The starting design was a 65-residue minibinder modelled against a largely helical surface of an HD domain-containing protein from unclassified Eubacteriales.

Target sequence: MKNDIIQKIYILVEEECKSEHNIFGYDAWDYHILSVVKNSKIMAEKLNADKEIVEIAALLHDYAGIKNKDWYEEHHIYGANEADIILTELYYPREKIELVKKCIFSHRGSVVYDKLTNEEKCVTDADAMAHIDQVLSLLKLAYGLKGMGVNEGAKFVKAKLERSFNKMSKEAQEIMKEKYELAQKILK

Starting design: MRRIELDPDSREGKEILPFLYFFFDDDDREHPDYQSRATELLAQNGYDVEFDPNGRFRIFRRLRQ

Backbone model:
Amino acid sequence: MKNDIIQKIYILVEEECKSEHNIFGYDAWDYHILSVVKNSKIMAEKLNADKEIVEIAALLHDYAGIKNKDWYEEHHIYGANEADIILTELYYPREKIELVKKCIFSHRGSVVYDKLTNEEKCVTDADAMAHIDQVLSLLKLAYGLKGMGVNEGAKFVKAKLERSFNKMSKEAQEIMKEKYELAQKILK
Amino acid sequence: MRRIELDPDSREGKEILPFLYFFFDDDDREHPDYQSRATELLAQNGYDVEFDPNGRFRIFRRLRQ
């Protein structure tokens, strides 16, 4: 493979997801991060964004929260800092590092979507799109709580998918509409 | 009532915090009924949840006498 840096980042992030301190478990890798990477690449094609920047940002966007649960509430800030450290050690060009950091910071920030770069738009949309893809892991989380009723758990997941769908761009909504509507019918 | 903040590395933390972290992001504070239902469920399991003005949360285990 020509992109040794991307391969190293794949290995780094997956290994962190295997760690016992990762409170989300390996499902974070299998169901969330890989879905964000996939959807970010799809959005990069639609928005004519830099696929390399988008793929690296998608891989690293939740890294801080996976690495340190105490960082979860501020994971967009800690994540940008961790990405700087990782990419600097891999000799990634400074200008590209700053673009990746913007994507990580903005995926949770309050910045208006229309003012985002195309790369930031891709990652922001892909994070929301991934929630639709990972309905099974969301159900597992909901029913993992003792005392969660069948209908109650379905309502939690249904509502989460609705919020995620509504914050997507129109382009992302078009891609996810069929899967979203099917999920909404099943989760009644 | 005495309580301690939940340790995310505990068995309890691994069962509860991933649910709350994933389902209660920044947008979830816009839905008071959703927070109320989560709060009721946690109370049935012996936990308190506190939401700050930004919609972030802290989870506590109630201590038995």

All structures and changes in binding described here were computed, and none was measured.

The binder's first helix supplied most of the nonpolar contact. Its F19 and F23 lay against a hydrophobic patch that included target L138, A142, L145, M148 and F156, joined by L41 from the third helix. Binder F22 rested on target L138 and L141, while binder P18 and Y21 met target I23 and F24. An acidic stretch of the binder, D25 to D28, formed salt bridges with target R108, K160, R163 and K167.

## Trial 1: F23R, Y34R, N45K

Substituting F23R, Y34R and N45K together reduced predicted binding, and the starting design was kept. Binder F23 had nestled among target L138, A142, F156, V157 and K160, while Y34 and N45 had grazed target R163 and K146, respectively. The variant could not be placed reliably, so its contacts are unknown. A charge in the hydrophobic patch and new positive charges near basic target residues were both plausible costs.

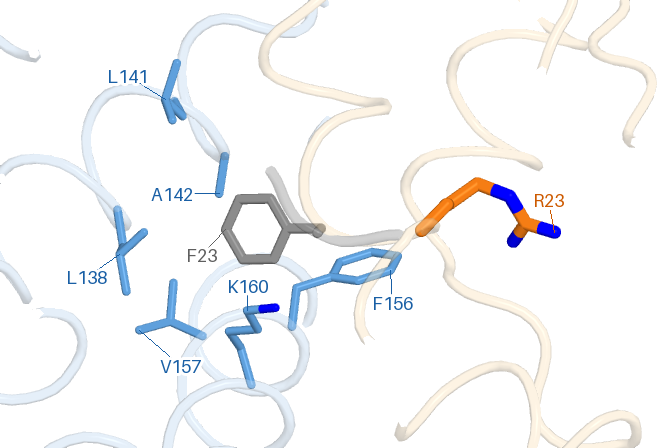
F23R, with the variant laid onto the earlier pose near target L138, A142 and F156; the old side chain is gray, the new one orange and target residues blue. Throughout, dashed lines are the polar contacts of just the one model drawn; the description keeps to bonds found in a majority of the models.

## Trial 2: Q44S

Q44S alone was predicted to be harmless, with no advantage over the starting design, and was not retained. The glutamine, in the third helix, had no persistent partner, and the serine only brushed target E152. Elsewhere, binder D28 gained a salt bridge to target K160, without evident benefit.

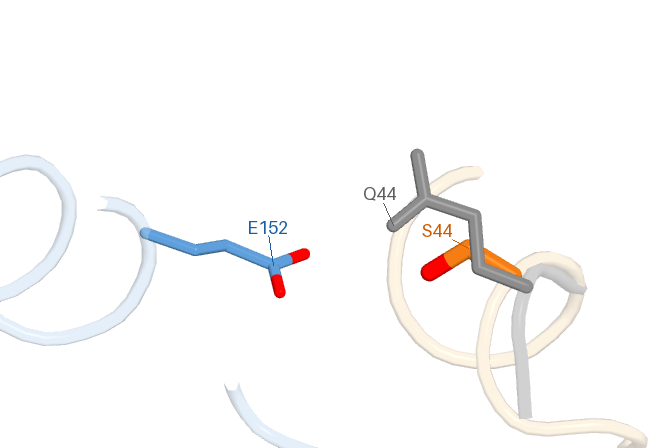
Q44S beside target E152, with the old binder laid onto the new pose.

## Trial 3: F19L, F23M, Y34V

With F19L, F23M and Y34V, predicted binding was essentially unchanged, so the starting design stood. Binder L19 kept target L145 and reached L141, but gave up A142, M148 and F156. Binder M23 still met target L138, A142 and F156 and preserved the backbone hydrogen bond to R163, against which binder V34 now rested. The patch thus appeared to accept nonpolar side chains without rings at positions 19 and 23.

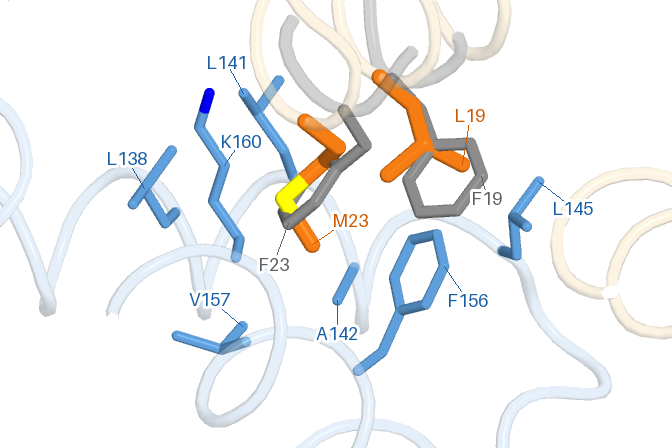
F23M and F19L among target L138, L141, A142, L145 and F156.

## Trial 4: L41F, N45S

The pair L41F and N45S gave a predicted gain, making this the best design so far. Binder L41 had contacted target L145 and M148; the phenylalanine kept both and extended to G147, E152 and F156. Position 45 only skimmed target K146 before and after. Fuller coverage of the hydrophobic patch by the larger ring is the likelier explanation, although the substitutions were not tested separately.

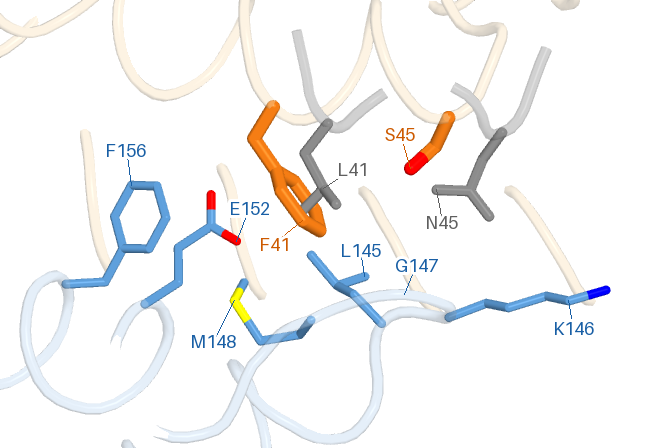
L41F and N45S with target L145, K146, M148, E152 and F156.

## Trial 5: F22Y, R56V

F22Y and R56V were predicted to be neutral relative to the best design so far, and neither was carried forward. Binder Y22 stayed on target L138 and L141, exchanged target F24 for H32 and H131, and hydrogen-bonded to H32. In the binder's third strand, R56V removed a hydrogen bond to the backbone of target D70. The changes may have offset each other, or each may have mattered little.

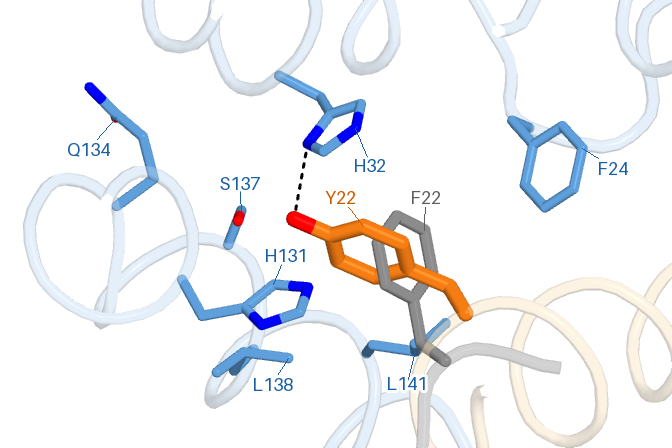
F22Y near target F24, H32, H131, L138 and L141.

## Trial 6: F19L, D25V, Y34F

Combining F19L, D25V and Y34F made no appreciable difference to predicted binding, and the variant was set aside. Binder L19 held target L145 and F156 but not A142 or M148. D25V replaced salt bridges to target K160 and K167 with contacts to Y72 and E73 and a backbone hydrogen bond to R108. Position 34 left target R163 and came only lightly against E73. Binder D27 took up target K160 and R163, suggesting that neighbouring acidic residues could cover for one another.

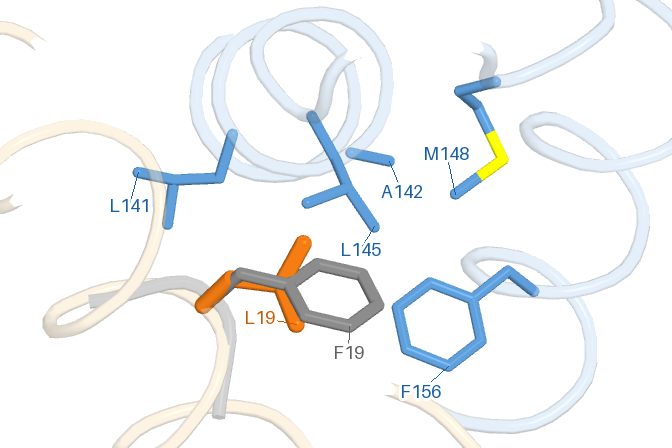
F19L against target L141, A142, L145, M148 and F156.

## Trial 7: F22Q, Q44S

Predicted binding improved with F22Q and Q44S, and both joined the best design so far. Binder Q22 lost the ring's contact with target F24 but retained L138, L141 and the backbone hydrogen bond to K160. Binder S44 hydrogen-bonded to target E152, where Q44 had made no lasting contact, and binder D25 switched a salt bridge from target K160 to R163. Glutamine may suit a site where leucines border polar residues. Q44S had been neutral alone, but that was before F41 was present, so the credit cannot be assigned.

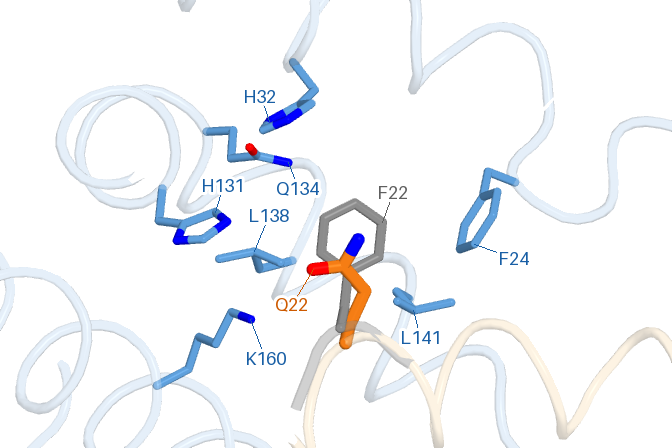
F22Q with target F24, Q134, L138, L141 and K160.

## Trial 8: F23Y

The single substitution F23Y caused a large predicted loss and was rejected. Binder F23 had been surrounded by target L138, L141, A142, F156, V157 and K160. Of these, tyrosine kept only F156, although the backbone hydrogen bond to target R163 survived. Binder F19 also lost target M148. The pocket probably offered neither room nor a polar partner for the added hydroxyl.

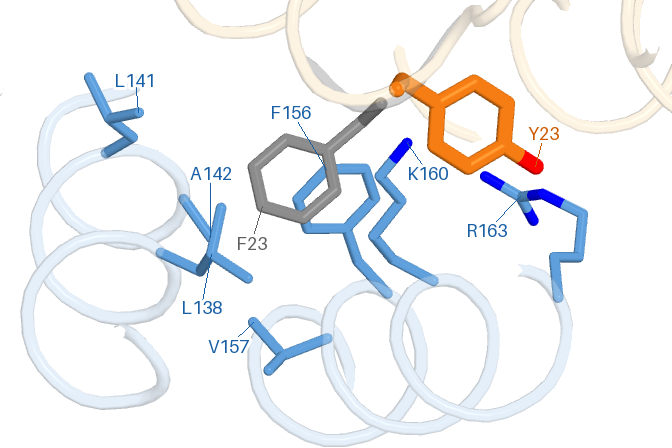
F23Y among target L138, L141, A142, F156, V157 and K160.

## Trial 9: R11P, Q22F

R11P together with the reversion Q22F was predicted to be harmful, leaving the trial 7 design in place. Position 11 had no regular target contact in either form. Binder F22 regained target F24, while binder D25 lost target R163 and binder R56 lost its hydrogen bond to the backbone of target D70. The result fitted a preference for glutamine over phenylalanine at position 22, but proline could also have disturbed the first helix.

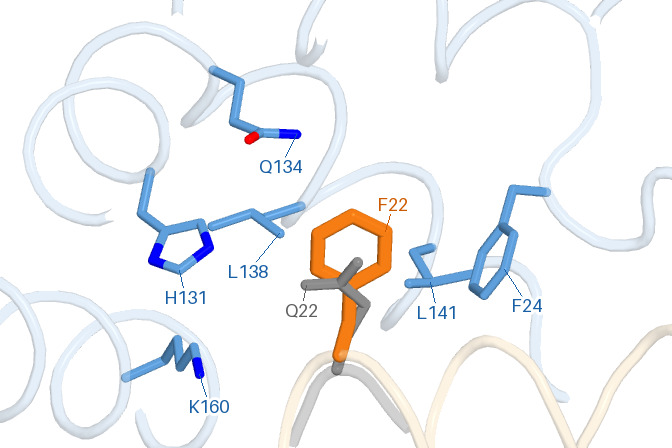
Q22F near target F24, L138, L141 and K160.

## Trial 10: E15R, F19A, F23M

E15R, F19A and F23M were jointly predicted to be helpful, and all were carried forward. Binder R15 only grazed target G144 and L145, much as E15 had grazed L145. The small A19 touched target L141 and L145, giving up A142, M148 and F156. Binder M23 retained target F156, V157, K160 and the backbone hydrogen bond to R163, but not L138, L141 or A142. Binder D25 traded target R163 for salt bridges to K160 and K167.

The reduced nonpolar contact does not readily explain the gain. With F41 already covering the patch, smaller or more flexible side chains may have let the first helix settle more comfortably.

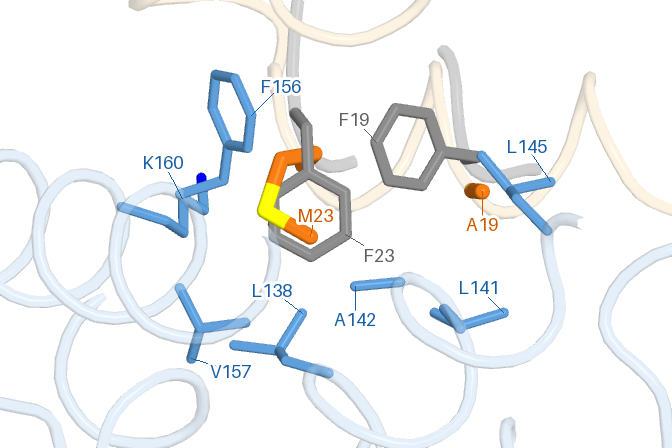
F23M and F19A with target L141, L145, F156, V157 and K160.

## Trial 11: R15E, Y21F, E30D

Predicted binding stayed about level after R15E, Y21F and E30D, which were not adopted. Position 15 remained peripheral, and binder D30 kept the salt bridge that E30 had made to target R108. Binder F21 reproduced the tyrosine's contacts with target I23, F24 and Y72, including the backbone hydrogen bond to Y72. The ring therefore seemed to matter more here than the hydroxyl.

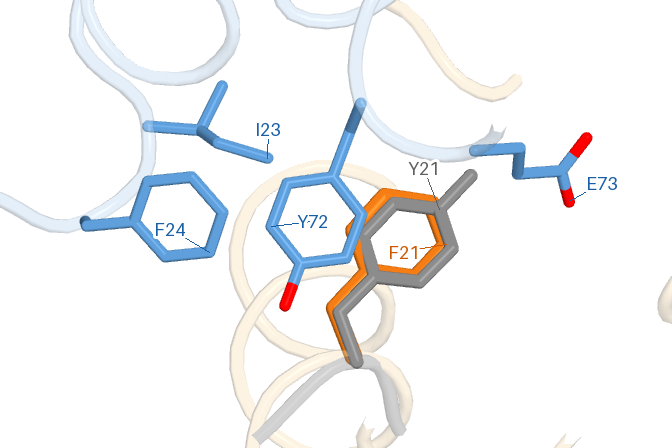
Y21F beside target I23, F24, Y72 and E73.

## Trial 12: P18T, A19L, D27L

P18T, A19L and D27L sharply reduced predicted binding, so the trial 10 design remained the best so far. No dependable pose emerged for the variant. Previously, binder P18 had rested on target I23 and F24, and A19 on target L141 and L145. Binder D27 had formed a salt bridge with target K167 and a hydrogen bond to the backbone of G109. A leucine side chain can make neither interaction, which offers one explanation, though losing the proline or enlarging position 19 could have contributed.

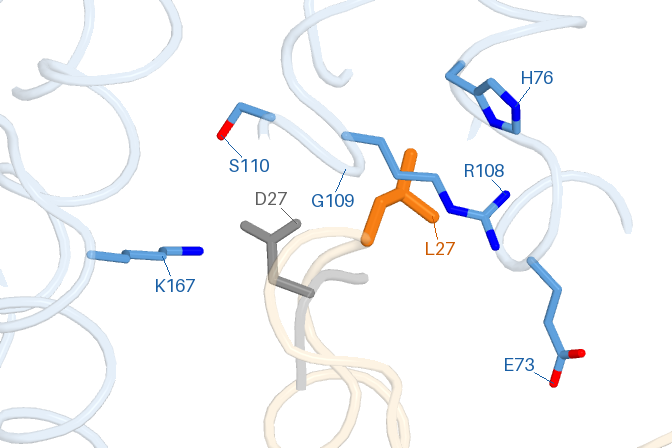
D27L near target R108, G109, S110 and K167, with the variant laid onto the earlier pose.

## Trial 13: R37Q

On its own, R37Q produced a predicted gain and entered the best design so far. Binder R37, in the third helix, had sat close to the similarly charged target R163, whereas the neutral glutamine merely brushed F156. Binder H31 came against target R163 and Q22 recovered its backbone hydrogen bond to target K160, though A19 lost target L145. Since the new side chain touched so little, relief of charge repulsion is the most plausible reason.

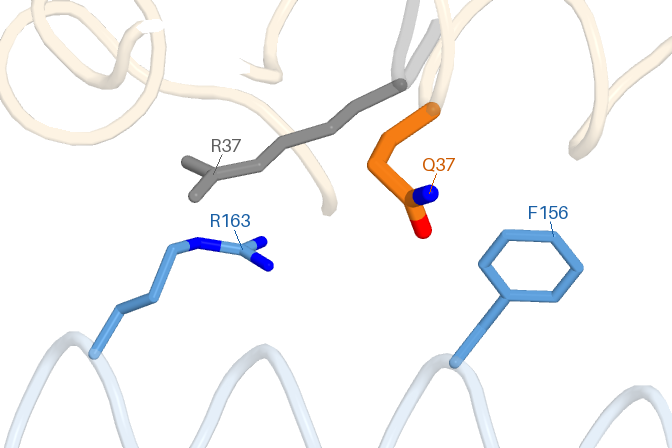
R37Q with target F156 and R163.

## Trial 14: E30L, F41I

The combination of E30L and F41I was predicted to be very harmful and was discarded. Binder E30 had only marginal contact with target S110, and the leucine found no steady partner. Binder F41 had spanned target A142, L145, M148 and F156, but isoleucine reached only F156. Binder Y21 also lost its backbone hydrogen bond to target Y72. Uncovering the hydrophobic patch was probably the main cost, although removing an acid near a basic surface may have added to it.

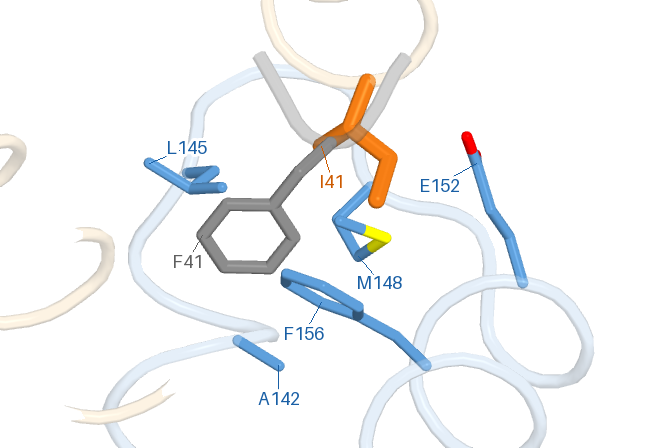
F41I against target A142, L145, M148, E152 and F156.

## Trial 15: R15E, F41V

R15E with F41V led to a large predicted loss, and neither was kept. Like isoleucine, binder V41 held target F156 while losing A142, L145 and M148, and neighbouring binder L42 lost target L145. Position 15 merely shifted its light contact from target G144 to L145. Because R15E had been part of a neutral variant in trial 11, the short, branched side chain at position 41 was the more likely cause.

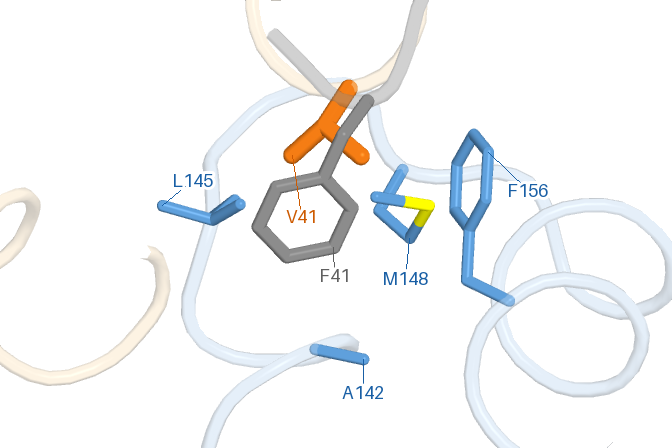
F41V against target A142, L145, M148 and F156.

## The final design and the target's preferences

The best design overall came from trial 13. It carried E15R, F19A, F22Q, F23M, R37Q, L41F, Q44S and N45S, and its predicted binding was greatly improved over the start, with a confidently modelled interface.

Final design: MRRIELDPDSREGKRILPALYQMFDDDDREHPDYQSQATEFLASSGYDVEFDPNGRFRIFRRLRQ

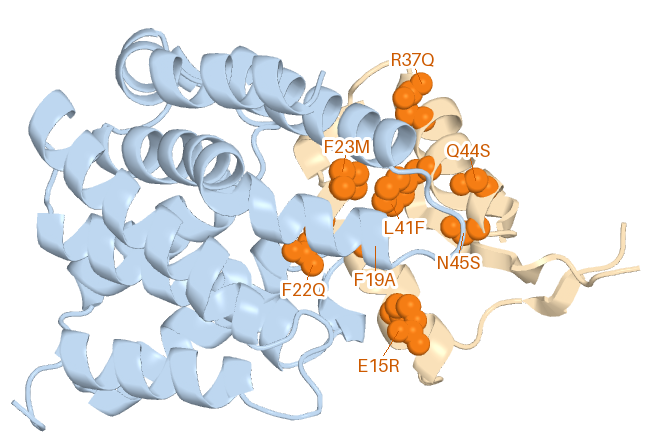
The final complex, with the target pale blue, the binder pale orange and side chains that differ from the start as orange spheres.

The predictions favor phenylalanine at binder position 41, spread across target A142, L145, M148 and F156, and a nonpolar methionine or phenylalanine at position 23, against target F156, V157 and K160. Alongside F41 and M23, position 19 can be as small as alanine. Binder P18 and an aromatic ring at position 21 cover target I23 and F24. Glutamine at 22 and serine at 44, the latter hydrogen-bonded to target E152, were favored as a pair.

Around this core, the predictions favor acidic residues at binder positions 26 to 28 facing target R108, K160, R163 and K167, with more latitude at 25, and neutral glutamine over arginine at 37. They argue most directly against tyrosine at 23. From combined substitutions, they also caution against isoleucine or valine at 41, arginine at 23 and leucine in place of D27.